Student: The target is the flagellar protein FlgN from Gemmatimonadaceae: MLEALYDALFSERRLLDDLIAQMRRQRTAVGADDIDSVDESTFATHRILATLGQARQRRRQLNVLLGGSEECTLRELEELLGDRVDERLRDARLRLQQAADVLTREVGMNRKLLREALSNTNQHVRTLSGGAAMSATYASEGVLPTTPAGSRGVLVNRTV

The starting binder is a 72-residue minibinder: DDRKELEEKFEKAMDRDFRIIRKAIRKHKDKDSDDPDDELDHAEDFKPLLRFLLKLLDFLEEIVKYNFDDWD

Backbone model:
């Protein structure tokens, strides 16, 4: 039973490491405007999350088998197990917590990048829409391109 | 109600959103991005993807808090 708990913690840690890798992949893909890589990292993240849900369900079942509640925390479970907790199990818990901390930081980094990208995209869209209007404005200003005085207008309308 | 049941309902809604946005990504990839008019459409299609990715990050953060916030 303690071996099964160790295996569950190890598996969950591996899944968090995989999510960390996908967060780094997402960040690179968004920064490079690489839509294929965004799609791939999104799909991989989705699959890892589904597997993590199954791993969580397994740990809830193990919690009950070990005498705790389904929602028992690892701290509570270690307190329940007492002297049966060996160094390998403590190390597995520590590594899992470390992976969770790293993932939290990676998520924060990606959130900042995505918010900046969304802001830039919003401004790019306004520029493209405003650029059409500015192009029309610049066309109006070109009414007197041969005028010696440097006053400028932009010609309205490019009729096709 | 049950924490487990709530998570299952959320995962199903997430699965639907993943399918929708992946379909939108594939449609976006099929467009010619060299045309300036396509560039504006490309930018408008990209915004829903970015918003979805932010939602995904919120979900990830919640999962970590729920499952792995065991320690002081």
């Amino acid at each position: 039973m303690l071996e099964a708990l160790y295996d569950a913690l190890f598996s969950e840690r591996r899944l968090l490491d995989d999510l960390i890798a996908q967060m780094r992949r997402q960040r690179t893909a968004v920064g490079a405007d690489d839509i294929d890589s965004v799609d791939e990292s999104t799909f991989a993240t989705h699959r890892i999350l589904a597997t993590l849900g199954q791993a969580r369900q397994r740990r809830r079942q193990l919690n009950v088998l070990l005498g705790g509640s389904e929602e028992c925390t690892l701290r509570e479970l270690e307190e329940l197990l007492g002297d049966r907790v060996d160094e390998r199990l403590r190390d597995a818990r520590l590594r899992l917590q470390q992976a969770a901390d790293v993932l939290t930081r990676e998520v924060g980094m990606n959130r900042k990048l995505l918010r900046e990208a969304l802001s830039n995209t919003n401004q790019h869209v306004r520029t493209l829409s405003g650029g059409a209007a500015m192009s029309a404005t610049y066309a109006s200003e070109g009414v007197l391109p041969t005028t010696p005085a440097g006053s400028r207008g932009v010609l309205v309308n490019r009729t096709v | 109600d049950d924490r487990k049941e709530l998570e299952e309902k959320f995962e199903k809604a997430m699965d639907r959103d993943f399918r929708i946005i992946r379909k939108a990504i594939r449609k976006h990839k099929d467009k010619d991005s060299d045309d300036p008019d396509d560039e504006l459409d490309h930018a408008e299609d990209f915004k829903p993807l970015l918003r979805f990715l932010l939602k995904l990050l919120d979900f990830l953060e919640e999962i970590v808090k729920y499952n792995f916030d065991d320690w002081d």

Where do they meet?

Tutor: The binder's second helix lays leucines along a hydrophobic strip that includes target M23, V107 and L114, with target R56 and R111 nearby. Its first helix faces target D39, T42 and H46. Every structure and binding effect here is computed, not measured. Each step mutates the working design, the best binder so far, and is compared with it.

Student: What happens with L60R and N67A?

Tutor: Predicted binding is much weaker, and no reliable bound structure emerges. Binder L60 sits among target L19, M23, L49 and V107, where burying a charge is probably costly. Alanine also cannot make binder N67's side-chain hydrogen bond to target R56, so either mutation may contribute.

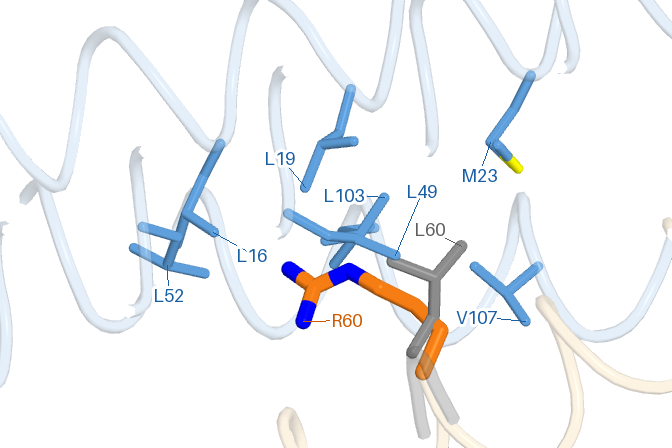
L60R near target L19, M23, L49 and V107, with the old side chain gray, the new one orange and target residues blue. The close-ups each come from a single predicted structure, whose polar contacts are dashed; the text follows the consensus of the predictions, so the two can differ.

Student: And R22L with E39D?

Tutor: The pair is predicted to be tolerated, without gain. Leucine still touches target D39 but loses the salt bridge, and the shorter aspartate lets go of target H124 and L128. A new salt bridge from binder R26 to target D36 may compensate.

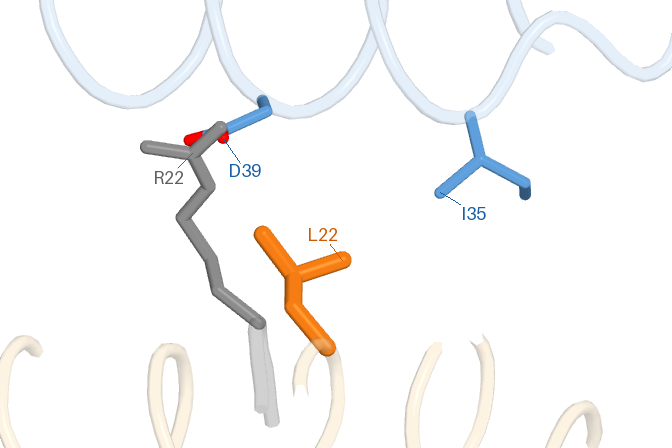
R22L near target I35 and D39, with the old binder overlaid on the new pose.

Student: What about K47Q and E61V?

Tutor: Predicted binding is about the same. Glutamine keeps lysine's contacts with target L118, T121 and N122. Valine trades a salt bridge with target R111 for contact with target V107.

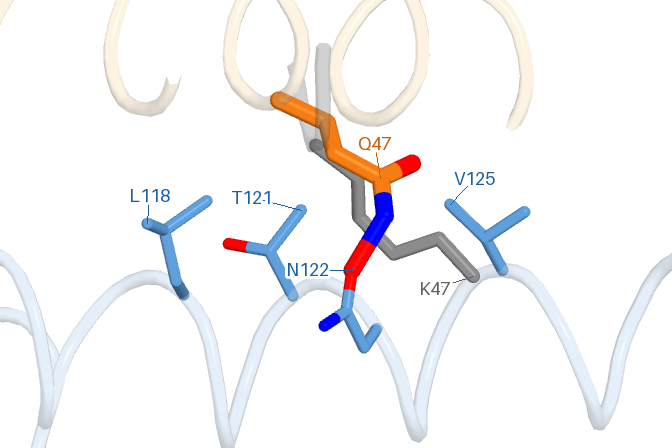
K47Q beside target L118, T121 and N122.

Student: How do D32R and D72N fare?

Tutor: The modelled interface improves, and both enter the working design. Binder position 32 makes no steady contact before or after. Position 72, previously free, now hydrogen-bonds to target Q97 and, through its backbone, to target R75. That may anchor the tail, though both mutations also make the binder less negative and the credit cannot be divided.

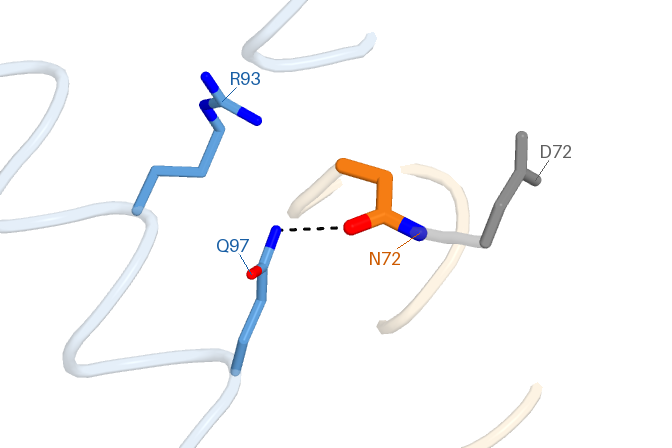
D72N near target R93 and Q97, with the old binder overlaid on the new pose.

Student: Suppose we add V64F and N67Y?

Tutor: That design is predicted to bind more weakly. Phenylalanine reaches beyond target L103 to L16, L19 and L52, but binder L60 loses target L19. Tyrosine lies against target R56 without asparagine's hydrogen bond. The rings may crowd this patch.

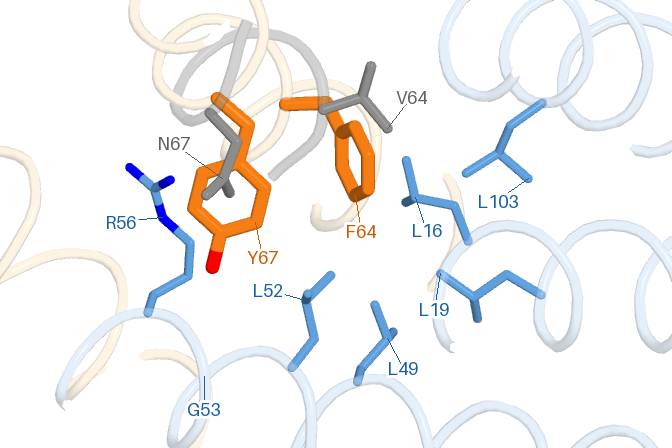
V64F and N67Y among target L16, L19, L52, R56 and L103.

Student: What do D15E and Y66H do?

Tutor: The modelled interface deteriorates. The longer glutamate loses aspartate's hydrogen bond to target H46 and only grazes it. Histidine gives up tyrosine's contact with target R56 and its hydrogen bond to target R60. Either loss could matter.

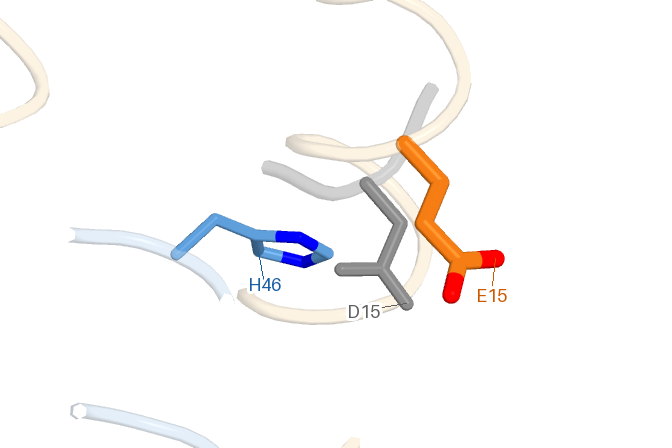
D15E beside target H46.

Student: And D15Y with L57Y?

Tutor: Predicted binding is weaker. At binder position 15, the hydrogen bond to target H46 disappears. Binder Y57 keeps leucine's neighbours and adds hydrogen bonds to target Q26 and N110, yet the tail loses backbone bonds to target L74 and R75. Local gains need not help the whole interface.

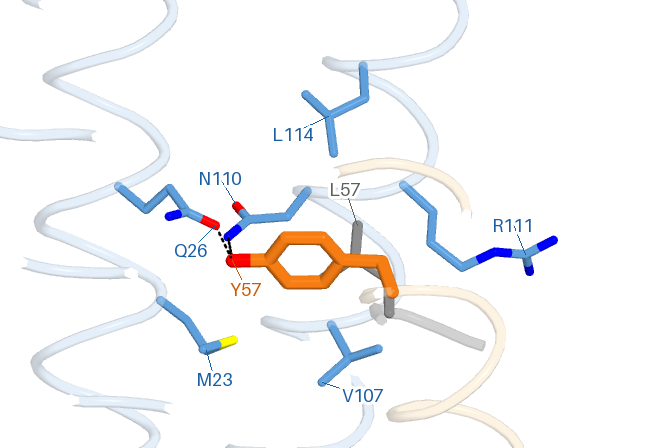
L57Y among target M23, Q26, V107, N110, R111 and L114.

Student: What comes of L40P and L56A?

Tutor: Predicted binding hardly changes, so the working design stays. Proline drops the contact with target L128, and alanine the one with target T45. Neither contact seems essential.

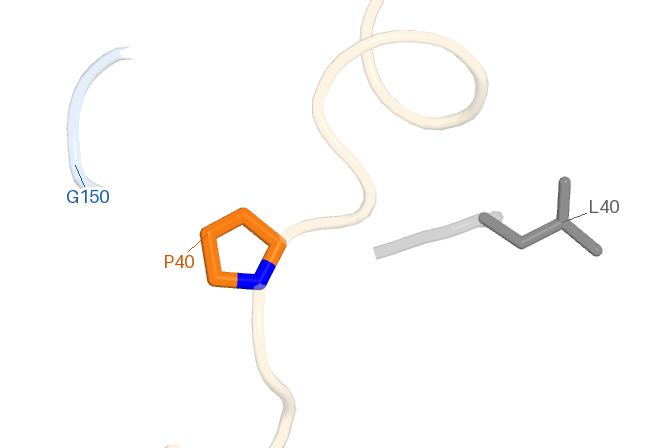
L40P with target G150, the old binder overlaid on the new pose.

Student: What about F68K alone?

Tutor: It is predicted to be advantageous and is carried forward. Phenylalanine touches target Q97, whereas lysine rests against target A100. The first helix also resettles: binder F10 and E11 engage target H46 in place of binder D15 and F18. A flexible, charged side chain may suit this spot better than a ring, though the contacts leave the cause unclear.

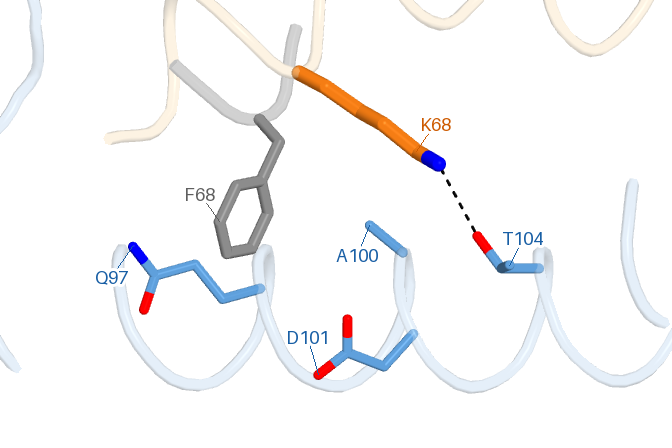
F68K near target Q97, A100, D101 and T104.

Student: Next, R26D and E61R?

Tutor: The binder is predicted to bind far more weakly. Binder position 26 loses its salt bridges to target D36 and D39, and position 61 now puts a positive charge beside its former partner, target R111. Since E61V is tolerated alongside K47Q, repulsion or the loss at position 26 is a likelier cause than the missing glutamate.

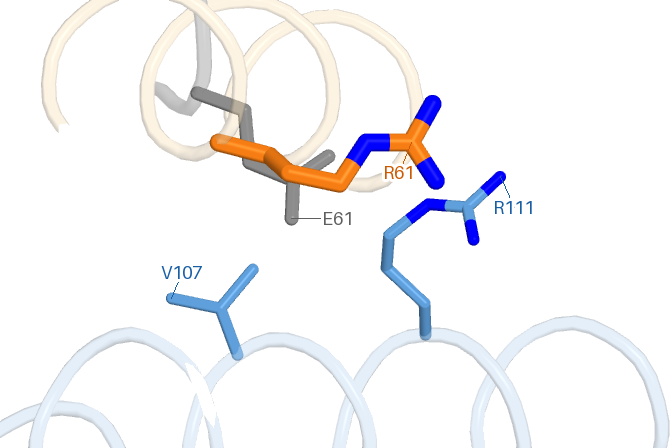
E61R beside target V107 and R111.

Student: How about H42V with N67D?

Tutor: The modelled interface is no better or worse. Binder position 42 has no steady contact either way. Aspartate exchanges asparagine's hydrogen bond to the backbone of target L52 for a salt bridge with target R56, apparently an even trade.

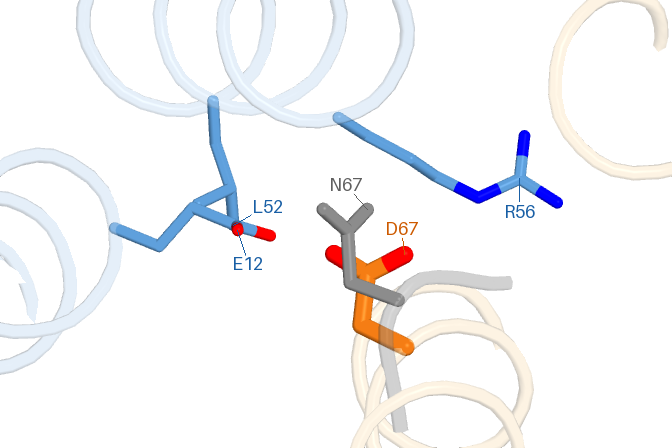
N67D near target E12, L52 and R56.

Student: And L49V with R51Y?

Tutor: These are predicted to be damaging. The shorter valine no longer reaches target V38, while tyrosine touches target L118 just as arginine does. The binder also shifts, loosening its first helix from target T42 and H46.

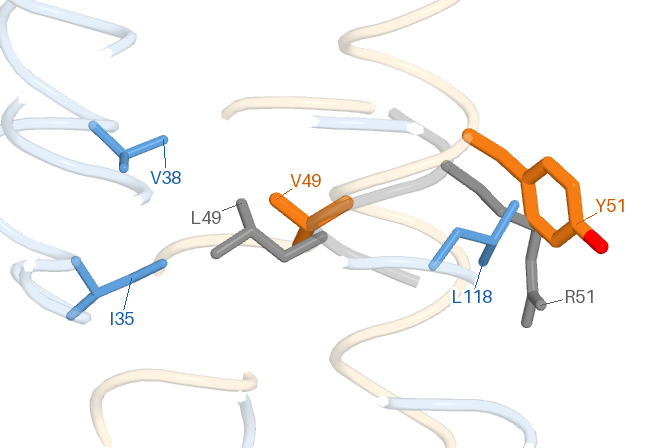
L49V and R51Y near target I35, V38 and L118.

Student: What follows from E11L and V64W?

Tutor: Predicted binding is much weaker. Leucine cannot keep glutamate's hydrogen bond to target H46. Tryptophan adds hydrogen bonds to target A100 and T104, but binder F10 and M14 lose contacts. As with V64F, a large ring may fit poorly here, though neither is tested alone.

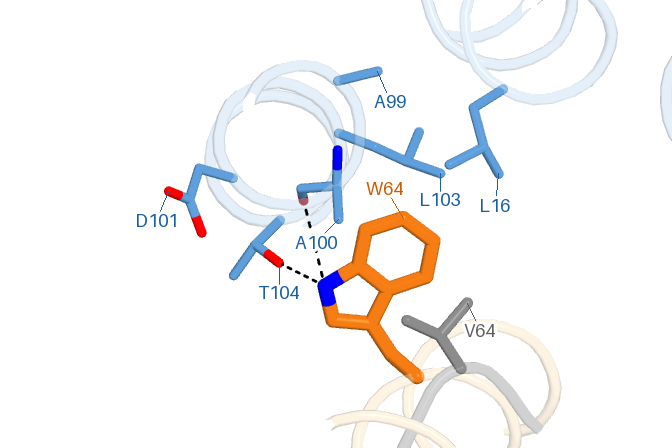
V64W near target A100, L103 and T104, with the old binder overlaid on the new pose.

Student: What does D58E do by itself?

Tutor: The design is predicted to bind more weakly. Aspartate forms a salt bridge with target R111, whereas glutamate holds no steady contact. The charge is identical, so the extra carbon probably spoils the geometry.

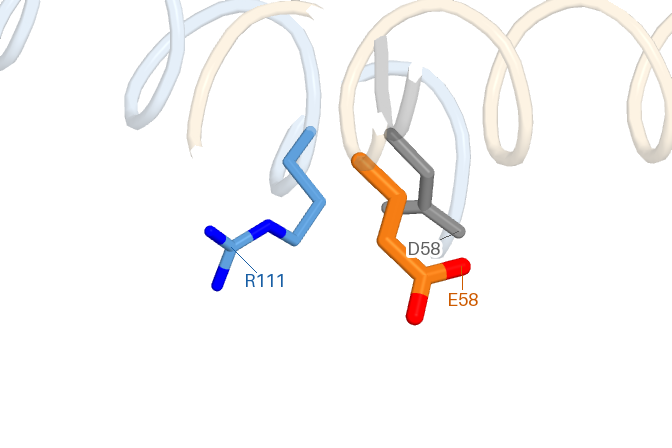
D58E beside target R111.

Student: And F18R with D58L?

Tutor: The modelled interface deteriorates sharply. Phenylalanine lies across target D39, T42 and F43, and arginine retains only target F43. Leucine merely brushes target R111, so that salt bridge is lost again. Both helices give up contacts, which may explain the size of the drop.

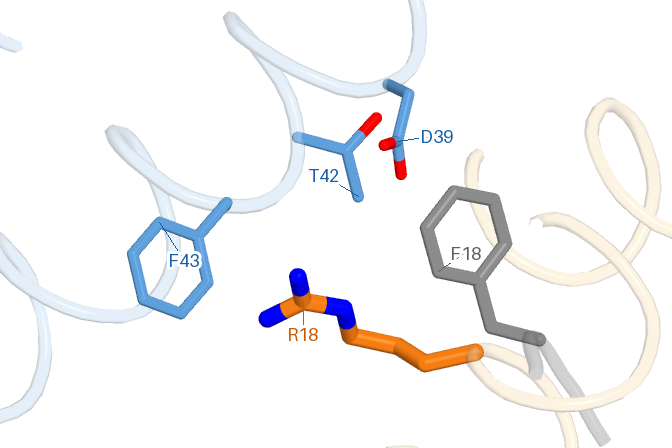
F18R near target D39, T42 and F43.

Student: What if R51Y comes with L56K?

Tutor: Weaker binding is predicted. Tyrosine again keeps target L118, while lysine holds target T42 but loses T45. Binder F10 and E11 also leave target H46. R51Y features in both this setback and the one with L49V, but its own contact explains neither.

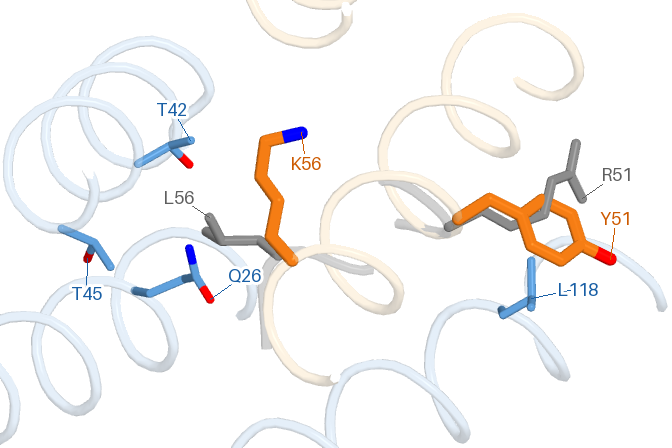
L56K and R51Y near target T42, T45 and L118.

Student: How do L56H and D70E turn out?

Tutor: The pair is predicted to be damaging. Glutamate extends aspartate's pairing with target R56 to R59 and R60, but histidine loses target T42, and binder E11 and M14 lose contacts too. Since alanine is tolerated at position 56, a bulky polar group there may cost more than simply removing leucine.

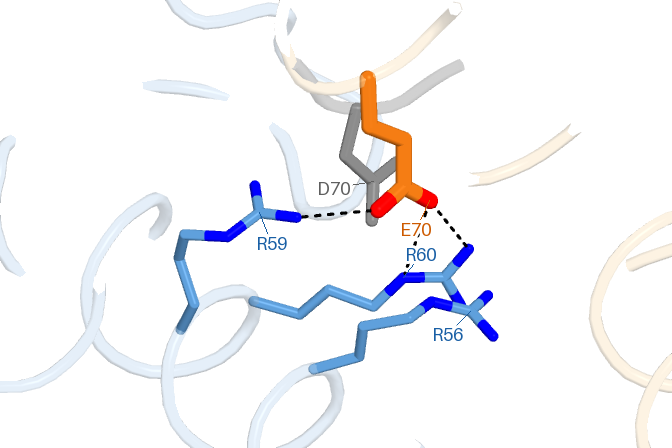
D70E beside target R56, R59 and R60.

Student: And F18L with D70F?

Tutor: Predicted binding is weaker, and the binder shifts. Leucine touches target F43 and H46, leaving D39 and T42. The new phenylalanine lies against the target's arginines but forfeits the salt bridge to target R56 and the backbone bond to target L74.

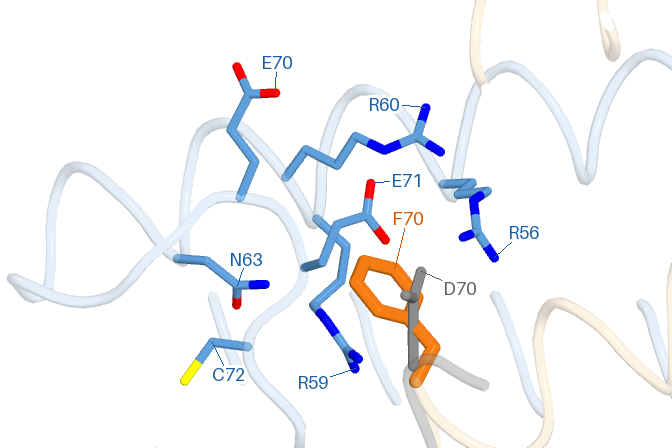
D70F near target R56, R59, R60 and E71.

Student: What about F18Y and E44Q?

Tutor: This binder is predicted to bind more tightly, and both mutations are kept. Tyrosine preserves the ring against target D39 and T42 and adds a hydrogen bond to target D39. Glutamine touches target V125 as glutamate does. The hydroxyl is a plausible cause, but removing a negative charge could also help.

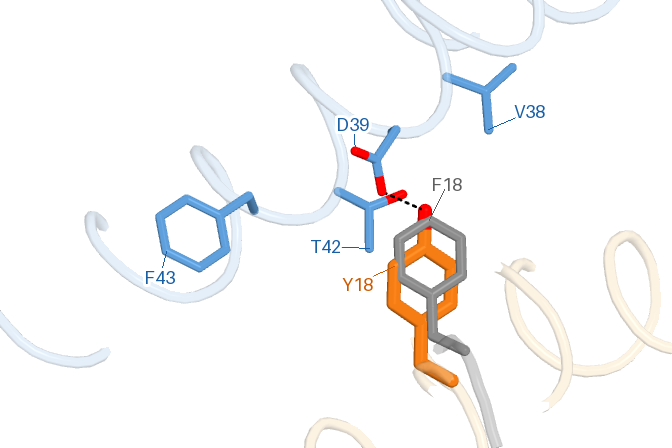
F18Y near target V38, D39, T42 and F43.

Student: Which design is best overall?

Tutor: The one carrying F18Y, D32R, E44Q, F68K and D72N. Its modelled interface is confident, and predicted binding is much stronger than at the start.

Its sequence is: DDRKELEEKFEKAMDRDYRIIRKAIRKHKDKRSDDPDDELDHAQDFKPLLRFLLKLLDFLEEIVKYNKDDWN

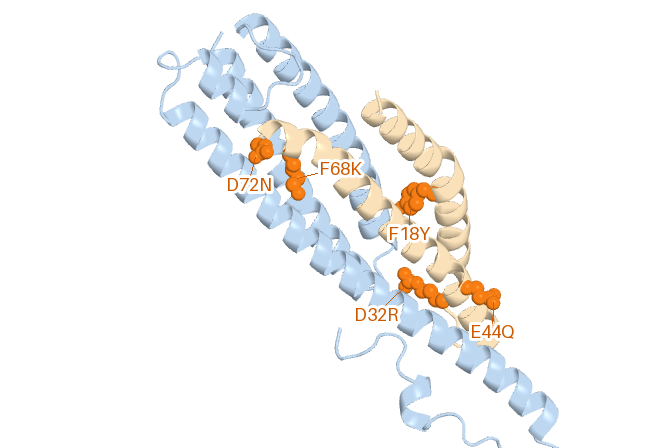
The final complex, with the target pale blue, the binder pale orange and side chains that differ from the start as orange spheres.

Student: So what does this target want from a binder?

Tutor: The predictions favor a core of aliphatic side chains. Binder L50, L53, L54, L57, L60 and V64 cover the strip running from target L118 and L114 to V107, M23 and L103, although several of these are never varied.

Around that core, they favor well-placed opposite charges: binder D58 and E61 at target R111, binder D70 at target R56 and R59, and binder R22, R26 and K29 at target D36 and D39. Length matters at position 58, where even glutamate falls short of aspartate's predicted binding, whereas positions 22 and 61 accept neutral replacements.

They also favor an aromatic ring at binder position 18, with tyrosine able to hydrogen-bond to target D39, lysine over phenylalanine at 68, a small polar residue at 67, and a tail held against target L74 and R75.

Designs fare worse in the predictions with a charge at binder position 60, large rings at 57 or 64, bulky polar residues at 56, or reversed charges at 26 and 61. Those warnings come from paired mutations, so individual blame is uncertain. Extra contacts at one position often coincide with losses elsewhere, so the predictions favor changes that leave both helices well seated.